A binder for this site on a bacterial DUF47 family protein faced a mixed chemical problem. The target's helices displayed phenylalanine and leucine side chains among acids, bases and amides. Covering nonpolar groups is generally favorable, but it can also strip water from polar neighbors, which then need new partners.

Target sequence: MFKLLFKKERQVQELIFGYLDNLKKTQEHFEQAMDCYFDFGLGENCDFLIAQTHKFESRADDIRNDIVEMMYSKVLIPESRGDIFRLLESIDLIPNHFEAVLFMVQSQKIKIPDFIVPSIREFMRVSLECCDLVIRQVDAYFNKTEDIKALVSTIDSHESRCDHMEREIVSKIFDADMDPFEKMQLKELVAQMGEIADQADRVSRSVYIINIKRRV

Starting minibinder, 93 residues: MLRQIDGQLKLAEESIDDPDDEEDKKALFKFMQSMYKMIENLLKDISNSDDDDEDSEEKKKRLKKELKRLKKLMKKMEKLLDEDDDDDDDDDD

Predicted structure:
Amino acid sequence: MFKLLFKKERQVQELIFGYLDNLKKTQEHFEQAMDCYFDFGLGENCDFLIAQTHKFESRADDIRNDIVEMMYSKVLIPESRGDIFRLLESIDLIPNHFEAVLFMVQSQKIKIPDFIVPSIREFMRVSLECCDLVIRQVDAYFNKTEDIKALVSTIDSHESRCDHMEREIVSKIFDADMDPFEKMQLKELVAQMGEIADQADRVSRSVYIINIKRRV
Amino acid sequence: MLRQIDGQLKLAEESIDDPDDEEDKKALFKFMQSMYKMIENLLKDISNSDDDDEDSEEKKKRLKKELKRLKKLMKKMEKLLDEDDDDDDDDDD
């Protein structure tokens, strides 16, 4: 019985690590696609990086489906399945926000003025640090290696910084002498980018709650 | 700029080692060619500038290093593309 539980737990852990690895690759390609877009605009390099972002998101989603199938067809821990399933759904929204941002820049061909680029770049950097911390937190939960509560506090602090940065960027946009339609496009883009850190914070809180349940 | 080029090269290196189909390999090689042209244009812009100071020479040095690194990746990718197209079926008499 204990050998069977260790084998099934190890199988779930392996799928979780594969899932997190593909999420990290999705994030890395998203970052490079946006940096390419900021520096060079849309083009062959940016299009490649966007396509790579989608490729790794699709791989992560396939692995998520494998985890769900294993938990409902092969694993004998019914009380925890719902919590893990909801956690995986919540994590999956992070790369969905990456793709929503990329779709917005591609479809609307948004022009980002030079004066705002440094602010947007820093905003993205802090937002993606939130995602790095969430990936680390989820890994730590399954490996039982770190203080989950401490990571919640750090992620919350980063998300609060992101909220402040978003408001400052929007203020700069509306103070500028620009076409009102372009102001609204940029505001919408920045708002969509803000969902990345917001979703990371939601995932972090979910991990914390599940961790508390398991300790009891 | 230079940090971004390094980041893109790292992703290209990782993509070579990942199992891909023929279409993905061709897309990756096209990406490398586009990067090569981008680096050449940056070097040309620095050479056409009258700023022959220490910062310009350091930028040239870093870009040439990245170009050498990219040439290695492109050569490796060309071998992988040739292996997929390796049809030595010359027994048609």
């Amino acid at each position: 019985m204990f050998k069977l539980l260790f084998k099934k737990e190890r199988q779930v852990q392996e799928l979780i690590f594969g899932y997190l690895d593909n999420l990290k690759k999705t994030q890395e390609h998203f970052e490079q696609a946006m940096d390419c877009y900021f520096d060079f605009g849309l083009g062959e390099n940016c299009d490649f990086l966007i396509a790579q972002t989608h490729k790794f998101e699709s791989r992560a989603d396939d692995i998520r489906n494998d985890i769900v199938e294993m938990m409902y067809s092969k694993v004998l821990i019914p009380e925890s399945r719902g919590d893990i399933f909801r956690l995986l759904e919540s994590i999956d929204l992070i790369p969905n926000h990456f793709e929503a941002v990329l779709f917005m820049v591609q479809s609307q061909k948004i022009k980002i003025p030079d004066f705002i680029v440094p602010s947007i770049r820093e905003f993205m950097r802090v937002s993606l640090e939130c995602c790095d911390l969430v990936i680390r937190q989820v890994d730590a939960y399954f490996n039982k290696t770190e203080d989950i509560k401490a990571l919640v506090s750090t992620i919350d602090s980063h998300e609060s910084r992101c909220d402040h940065m978003e408001r400052e960027i929007v203020s700069k946009i509306f103070d500028a002498d620009m076409d009102p339609f372009e102001k609204m496009q940029l505001k919408e883009l920045v708002a969509q980018m803000g969902e990345i850190a917001d979703q990371a914070d939601r995932v972090s809180r979910s991990v914390y709650i599940i961790n508390i349940k398991r300790r009891v | 700029m230079l940090r971004q080029i390094d980041g893109q090269l790292k992703l290209a290196e990782e993509s070579i080692d990942d199992p891909d189909d023929e279409e993905d390999k061709k897309a990756l090689f096209k990406f490398m060619q586009s990067m090569y042209k981008m680096i050449e244009n940056l070097l040309k812009d620095i050479s056409n500038s009258d700023d022959d100071d220490e910062d310009s020479e350091e930028k040239k040095k870093r870009l040439k290093k990245e170009l050498k690194r990219l040439k290695k990746l492109m050569k490796k990718m060309e071998k992988l593309l040739d292996e997929d197209d390796d049809d030595d079926d010359d027994d048609d008499d």

All structures and binding effects described here were computed, and none was measured.

The starting binder met the target through its first two helices and their adjoining loops. Each mutant was compared with the reference, meaning the best design up to that point.

## Mutant 1: Gln4→Tyr

Gln4→Tyr was predicted to weaken binding and was dropped. In helix 1, the glutamine had rested against target Asp35 and Asp39 and hydrogen-bonded to the Asp35 backbone. The mutant yielded no reliable bound structure, so crowding by the rigid ring was only a possible explanation.

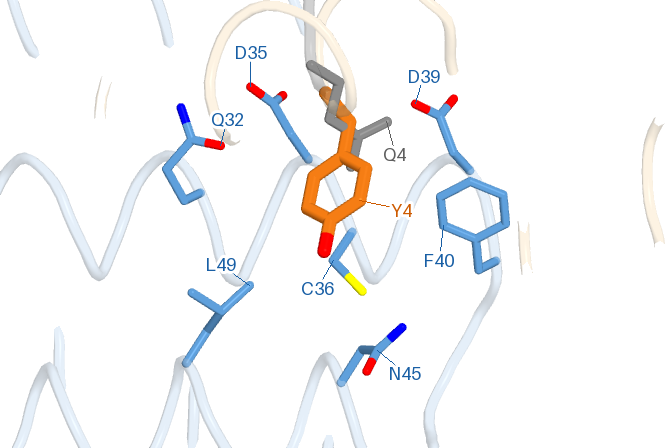
Gln4→Tyr near target Asp35, Asp39 and Phe40, with the old side chain gray, the new one orange and target residues blue. Here and below, any dashes link polar atoms that lie close in one sampled model; only those that persist from model to model count as bonds in the text.

## Mutant 2: Gln8→Lys

Gln8→Lys ranked far lower, leaving the reference unchanged. This helix 1 glutamine had only grazed target Gln32, Cys36, Asn45 and Leu49. The lysine mutant could not be placed with confidence, but a charge in these partly nonpolar surroundings may have been costly.

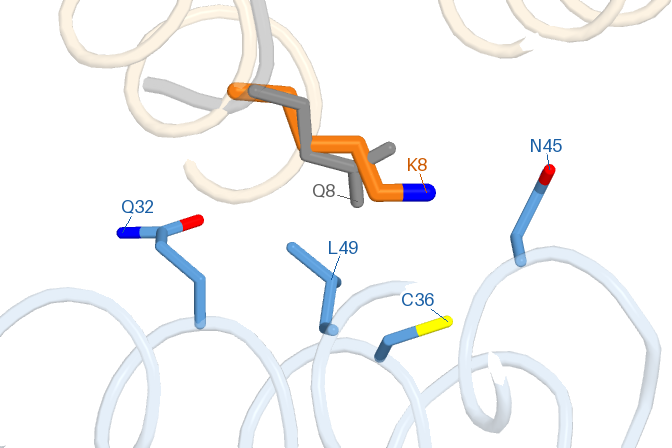
Gln8→Lys with target Gln32, Cys36, Asn45 and Leu49.

## Mutant 3: Phe31→Met

With Phe31→Met, predicted binding was much weaker, and phenylalanine stayed. Its ring had extended from helix 2 to lie against target Asn45, Phe48 and Leu49. No dependable arrangement emerged for the mutant. Flexible methionine, although hydrophobic, probably could not replace a broad aromatic face.

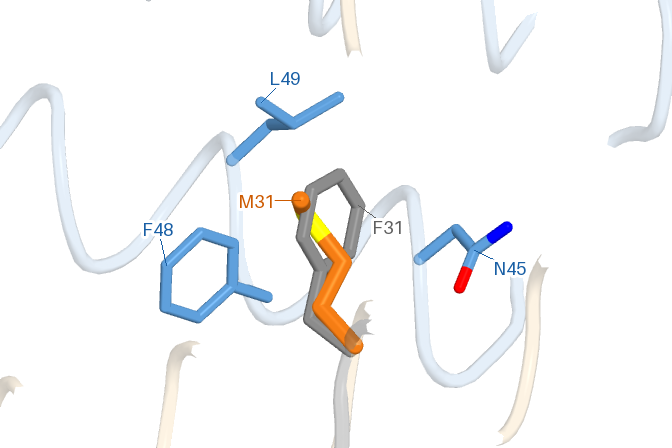
Phe31→Met with target Asn45, Phe48 and Leu49.

## Mutant 4: Pro19→Tyr

Pro19→Tyr ranked higher and became the reference. Proline, in the loop between helices 1 and 2, had scarcely reached target Arg59. Tyrosine hydrogen-bonded to target His29 and settled against Phe48, Gln52 and Phe56. A ring bearing a hydroxyl plausibly suited this blend of aromatic and polar groups. Next door, binder Asp18 moved its salt bridge from target Arg59 to Lys25 and gained contact with Phe56, though it also approached the like-charged binder Asp21.

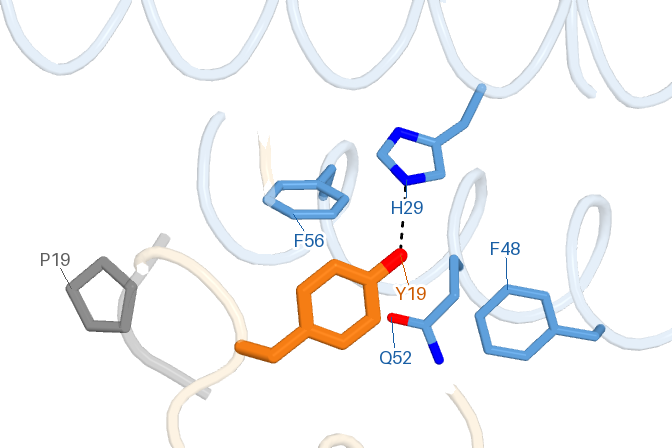
Pro19→Tyr with target His29, Phe48, Gln52 and Phe56, the old binder superimposed on the new pose.

## Mutant 5: Gln4→Thr

Gln4→Thr was expected to help and was carried forward. In the current reference, glutamine leaned on target Asp39 and Phe40. Threonine touched Asp35 and Phe40 and hydrogen-bonded to Asp39. The shorter side chain may have let helix 1 seat more closely: binder Ile5 now reached target Phe40, and new hydrogen bonds joined the binder's Met1 backbone to target Asp39 and binder Gln8 to target Asn45. Some packing was lost farther along the helix.

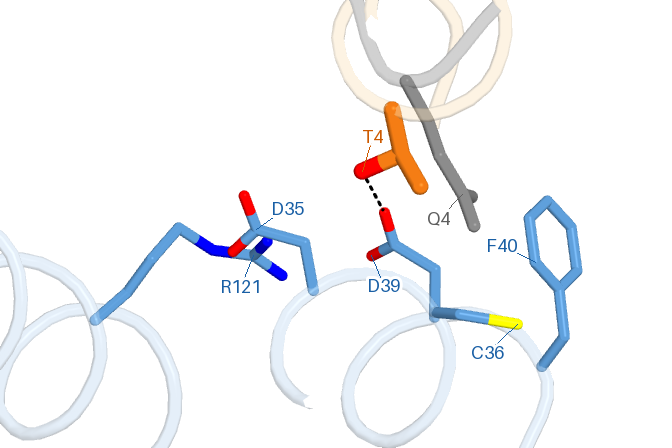
Gln4→Thr near target Asp35, Asp39 and Phe40.

## Mutant 6: Ser34→Thr

Ser34→Thr left predicted binding about the same and was not kept. In helix 2, serine's hydrogen bond to target Asn45 gave way to simple packing by the bulkier threonine. Gains and losses elsewhere apparently balanced out.

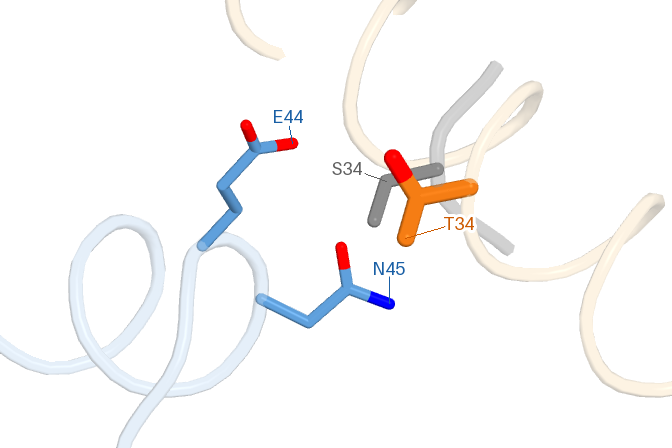
Ser34→Thr with target Glu44 and Asn45.

## Mutant 7: Gly7→Tyr

Gly7→Tyr made the design less likely to bind, by the model, and was discarded. Glycine in helix 1 had hardly met target Gln32, whereas tyrosine lay against it. However, the backbone hydrogen bond between binder Gln8 and target Gln32 disappeared, as did binder Asp18's salt bridge to target Lys25 and binder Tyr19's contact with target Phe56. Accommodating the ring may have displaced the helix.

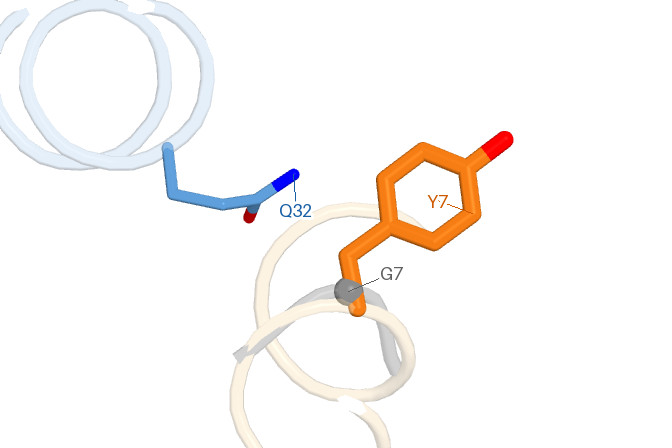
Gly7→Tyr beside target Gln32.

## Mutant 8: Thr4→Tyr

Predicted binding was far weaker after Thr4→Tyr, so threonine remained. Tyrosine still touched target Asp35 and Phe40 and added Cys36, but target Asp39 lost its hydrogen bonds to binder positions 1 and 4, and binder Ile5 left target Phe40. Together with Gln4→Tyr, this suggested that the ring was too bulky here.

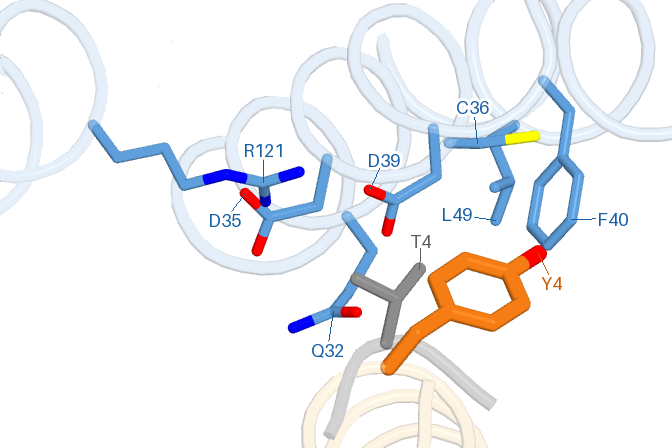
Thr4→Tyr near target Asp35, Cys36, Asp39 and Phe40.

## Mutant 9: Leu28→Phe

Leu28→Phe was predicted to strengthen binding and entered the reference. Both side chains reached from helix 2 to target Phe48, so a better fit between aromatic rings was a reasonable inference. Binder Leu11 also gained packing against target Glu28, and binder Asp18 against target Lys25 and Phe56. The improvement came despite lost hydrogen bonds at binder Met1, Gln8 and Tyr19.

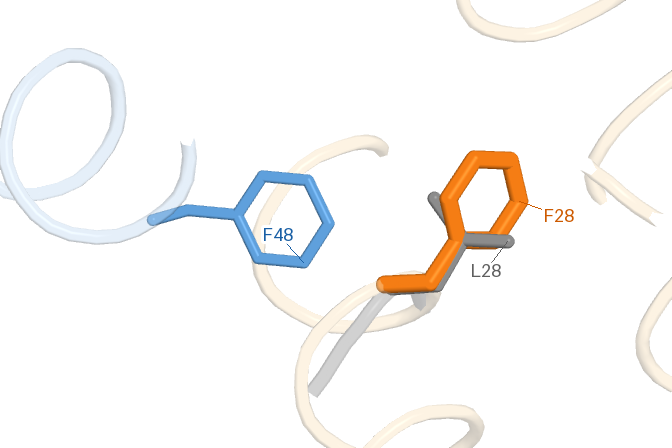
Leu28→Phe beside target Phe48.

## Mutant 10: Gln8→Met

Gln8→Met gave stronger predicted binding and was adopted. Methionine preserved the backbone hydrogen bond with target Gln32 and the contact with Leu49, while adding Cys36 and Phe40. This pocket seemed to prefer a flexible nonpolar chain to an amide, a reading consistent with lysine's poor showing.

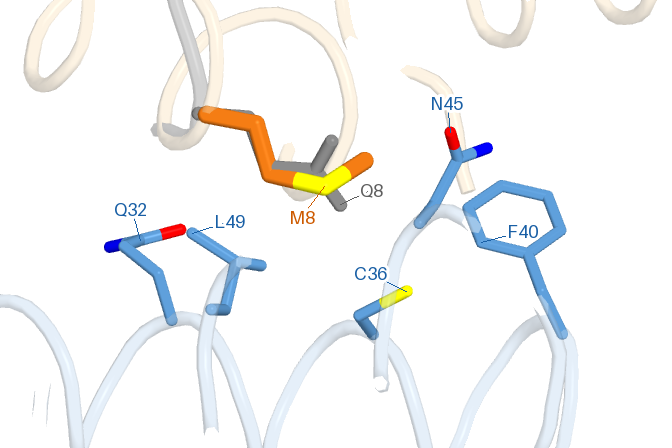
Gln8→Met near target Gln32, Cys36, Phe40 and Leu49.

## Mutant 11: Asp21→Thr

Asp21→Thr ranked about level with the reference, which was retained. The loop aspartate had only brushed target Lys55, and threonine found no lasting partner, suggesting that this charge contributed little.

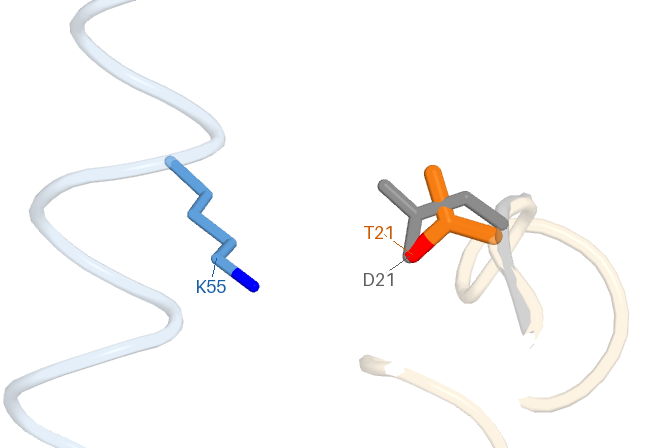
Asp21→Thr with target Lys55.

## Mutant 12: Asp87→Glu

Asp87→Glu was expected neither to help nor to hurt and was set aside. Neither residue, in the binder's acidic tail, made persistent contact with the target, and the charge was conserved.

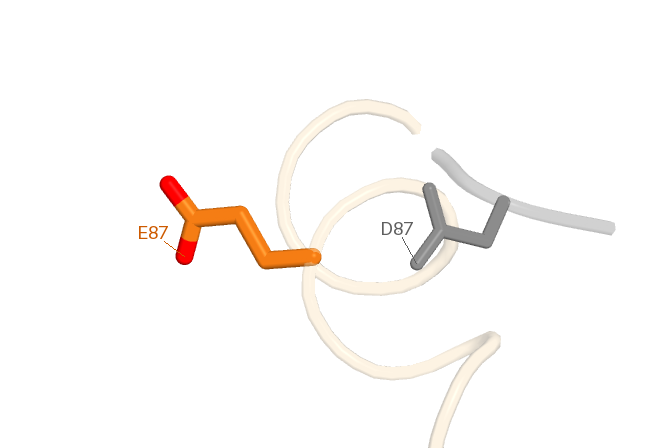
Asp87→Glu, with the old binder superimposed on the new pose and no target residue near enough to draw.

## Mutant 13: Asp24→Glu

Asp24→Glu was expected to hurt, and aspartate stayed. From helix 2, it had hydrogen-bonded to target Gln52 and formed salt bridges with Lys55 and Arg59. Glutamate engaged only Lys55, while binder Tyr19 lost its hold on target His29 and Phe56. Since the charge was identical, the extra methylene probably upset a closely spaced polar network.

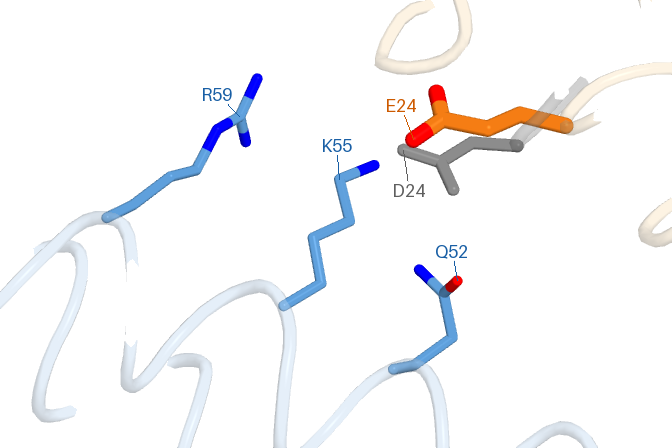
Asp24→Glu with target Gln52, Lys55 and Arg59.

## Mutant 14: Ser15→Thr

Ser15→Thr made little difference to predicted binding and was not adopted. Serine in helix 1 had skimmed target His29, whereas threonine nestled against His29 and Phe56. The added contacts did not explain the flat outcome.

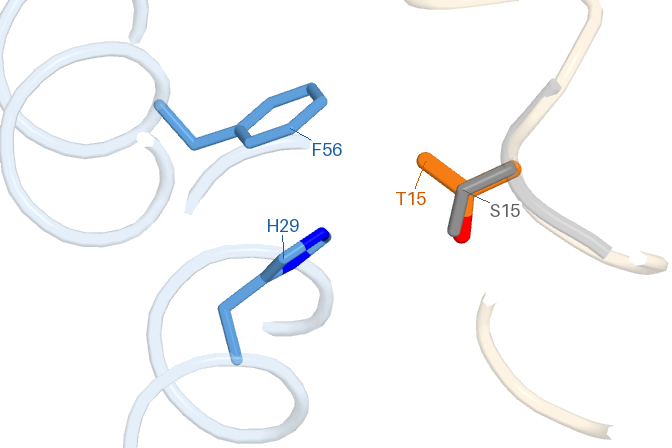
Ser15→Thr with target His29 and Phe56.

## Mutant 15: Glu57→Arg

After Glu57→Arg, the ranking was essentially unchanged and the reference stood. Neither side chain on helix 3 steadily engaged the target, which probably explained why reversing the charge mattered so little.

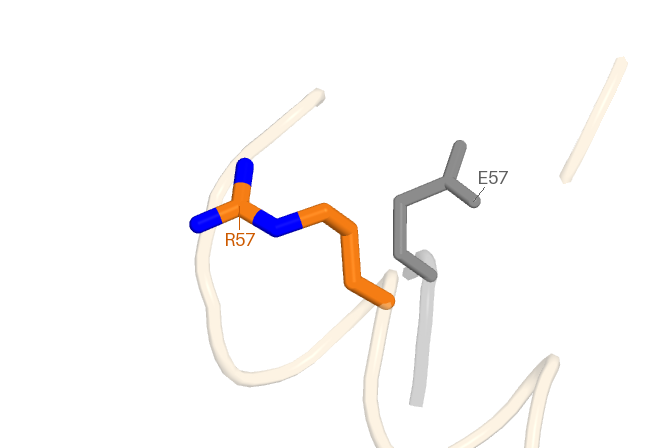
Glu57→Arg, with no target residue near enough to draw.

## What the predictions favored

The best design was mutant 10, combining Gln4→Thr/Gln8→Met/Pro19→Tyr/Leu28→Phe. It ranked far higher than the start, and its interface was predicted with confidence.

Final sequence: MLRTIDGMLKLAEESIDDYDDEEDKKAFFKFMQSMYKMIENLLKDISNSDDDDEDSEEKKKRLKKELKRLKKLMKKMEKLLDEDDDDDDDDDD

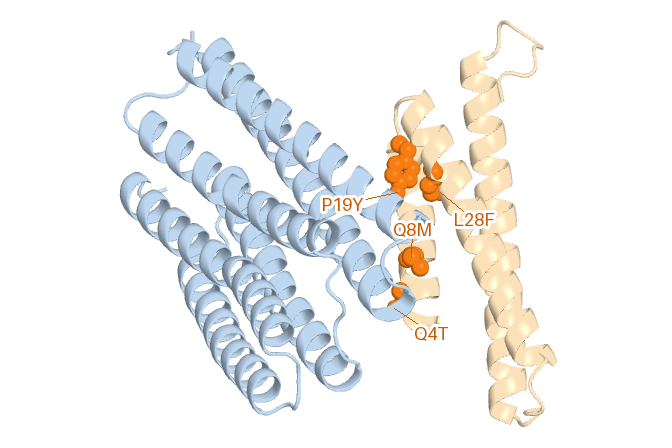
The final complex, with the target pale blue, the binder pale orange and side chains that differ from the start as orange spheres.

The predictions favored covering the target's nonpolar patches while supplying partners for their polar rims. Around target Phe40, this meant a compact hydrogen-bonding threonine at binder position 4 and a nonpolar methionine at 8, flanked by binder Met1, Ile5 and Met38. Around target Phe48 and Phe56, it meant aromatic side chains: phenylalanine at binder positions 28 and 31, and a tyrosine at 19 that could also hydrogen-bond to target His29. Beside target Lys55 and Arg59, the preferred acid at binder position 24 was the short aspartate.

The predictions argued against tyrosine at binder positions 4 and 7, lysine at 8, methionine at 31 and glutamate at 24, and showed little benefit from the mutations tried away from the interface. They favored side chains whose size and chemistry fitted their surroundings, since added contact alone did not ensure stronger predicted binding.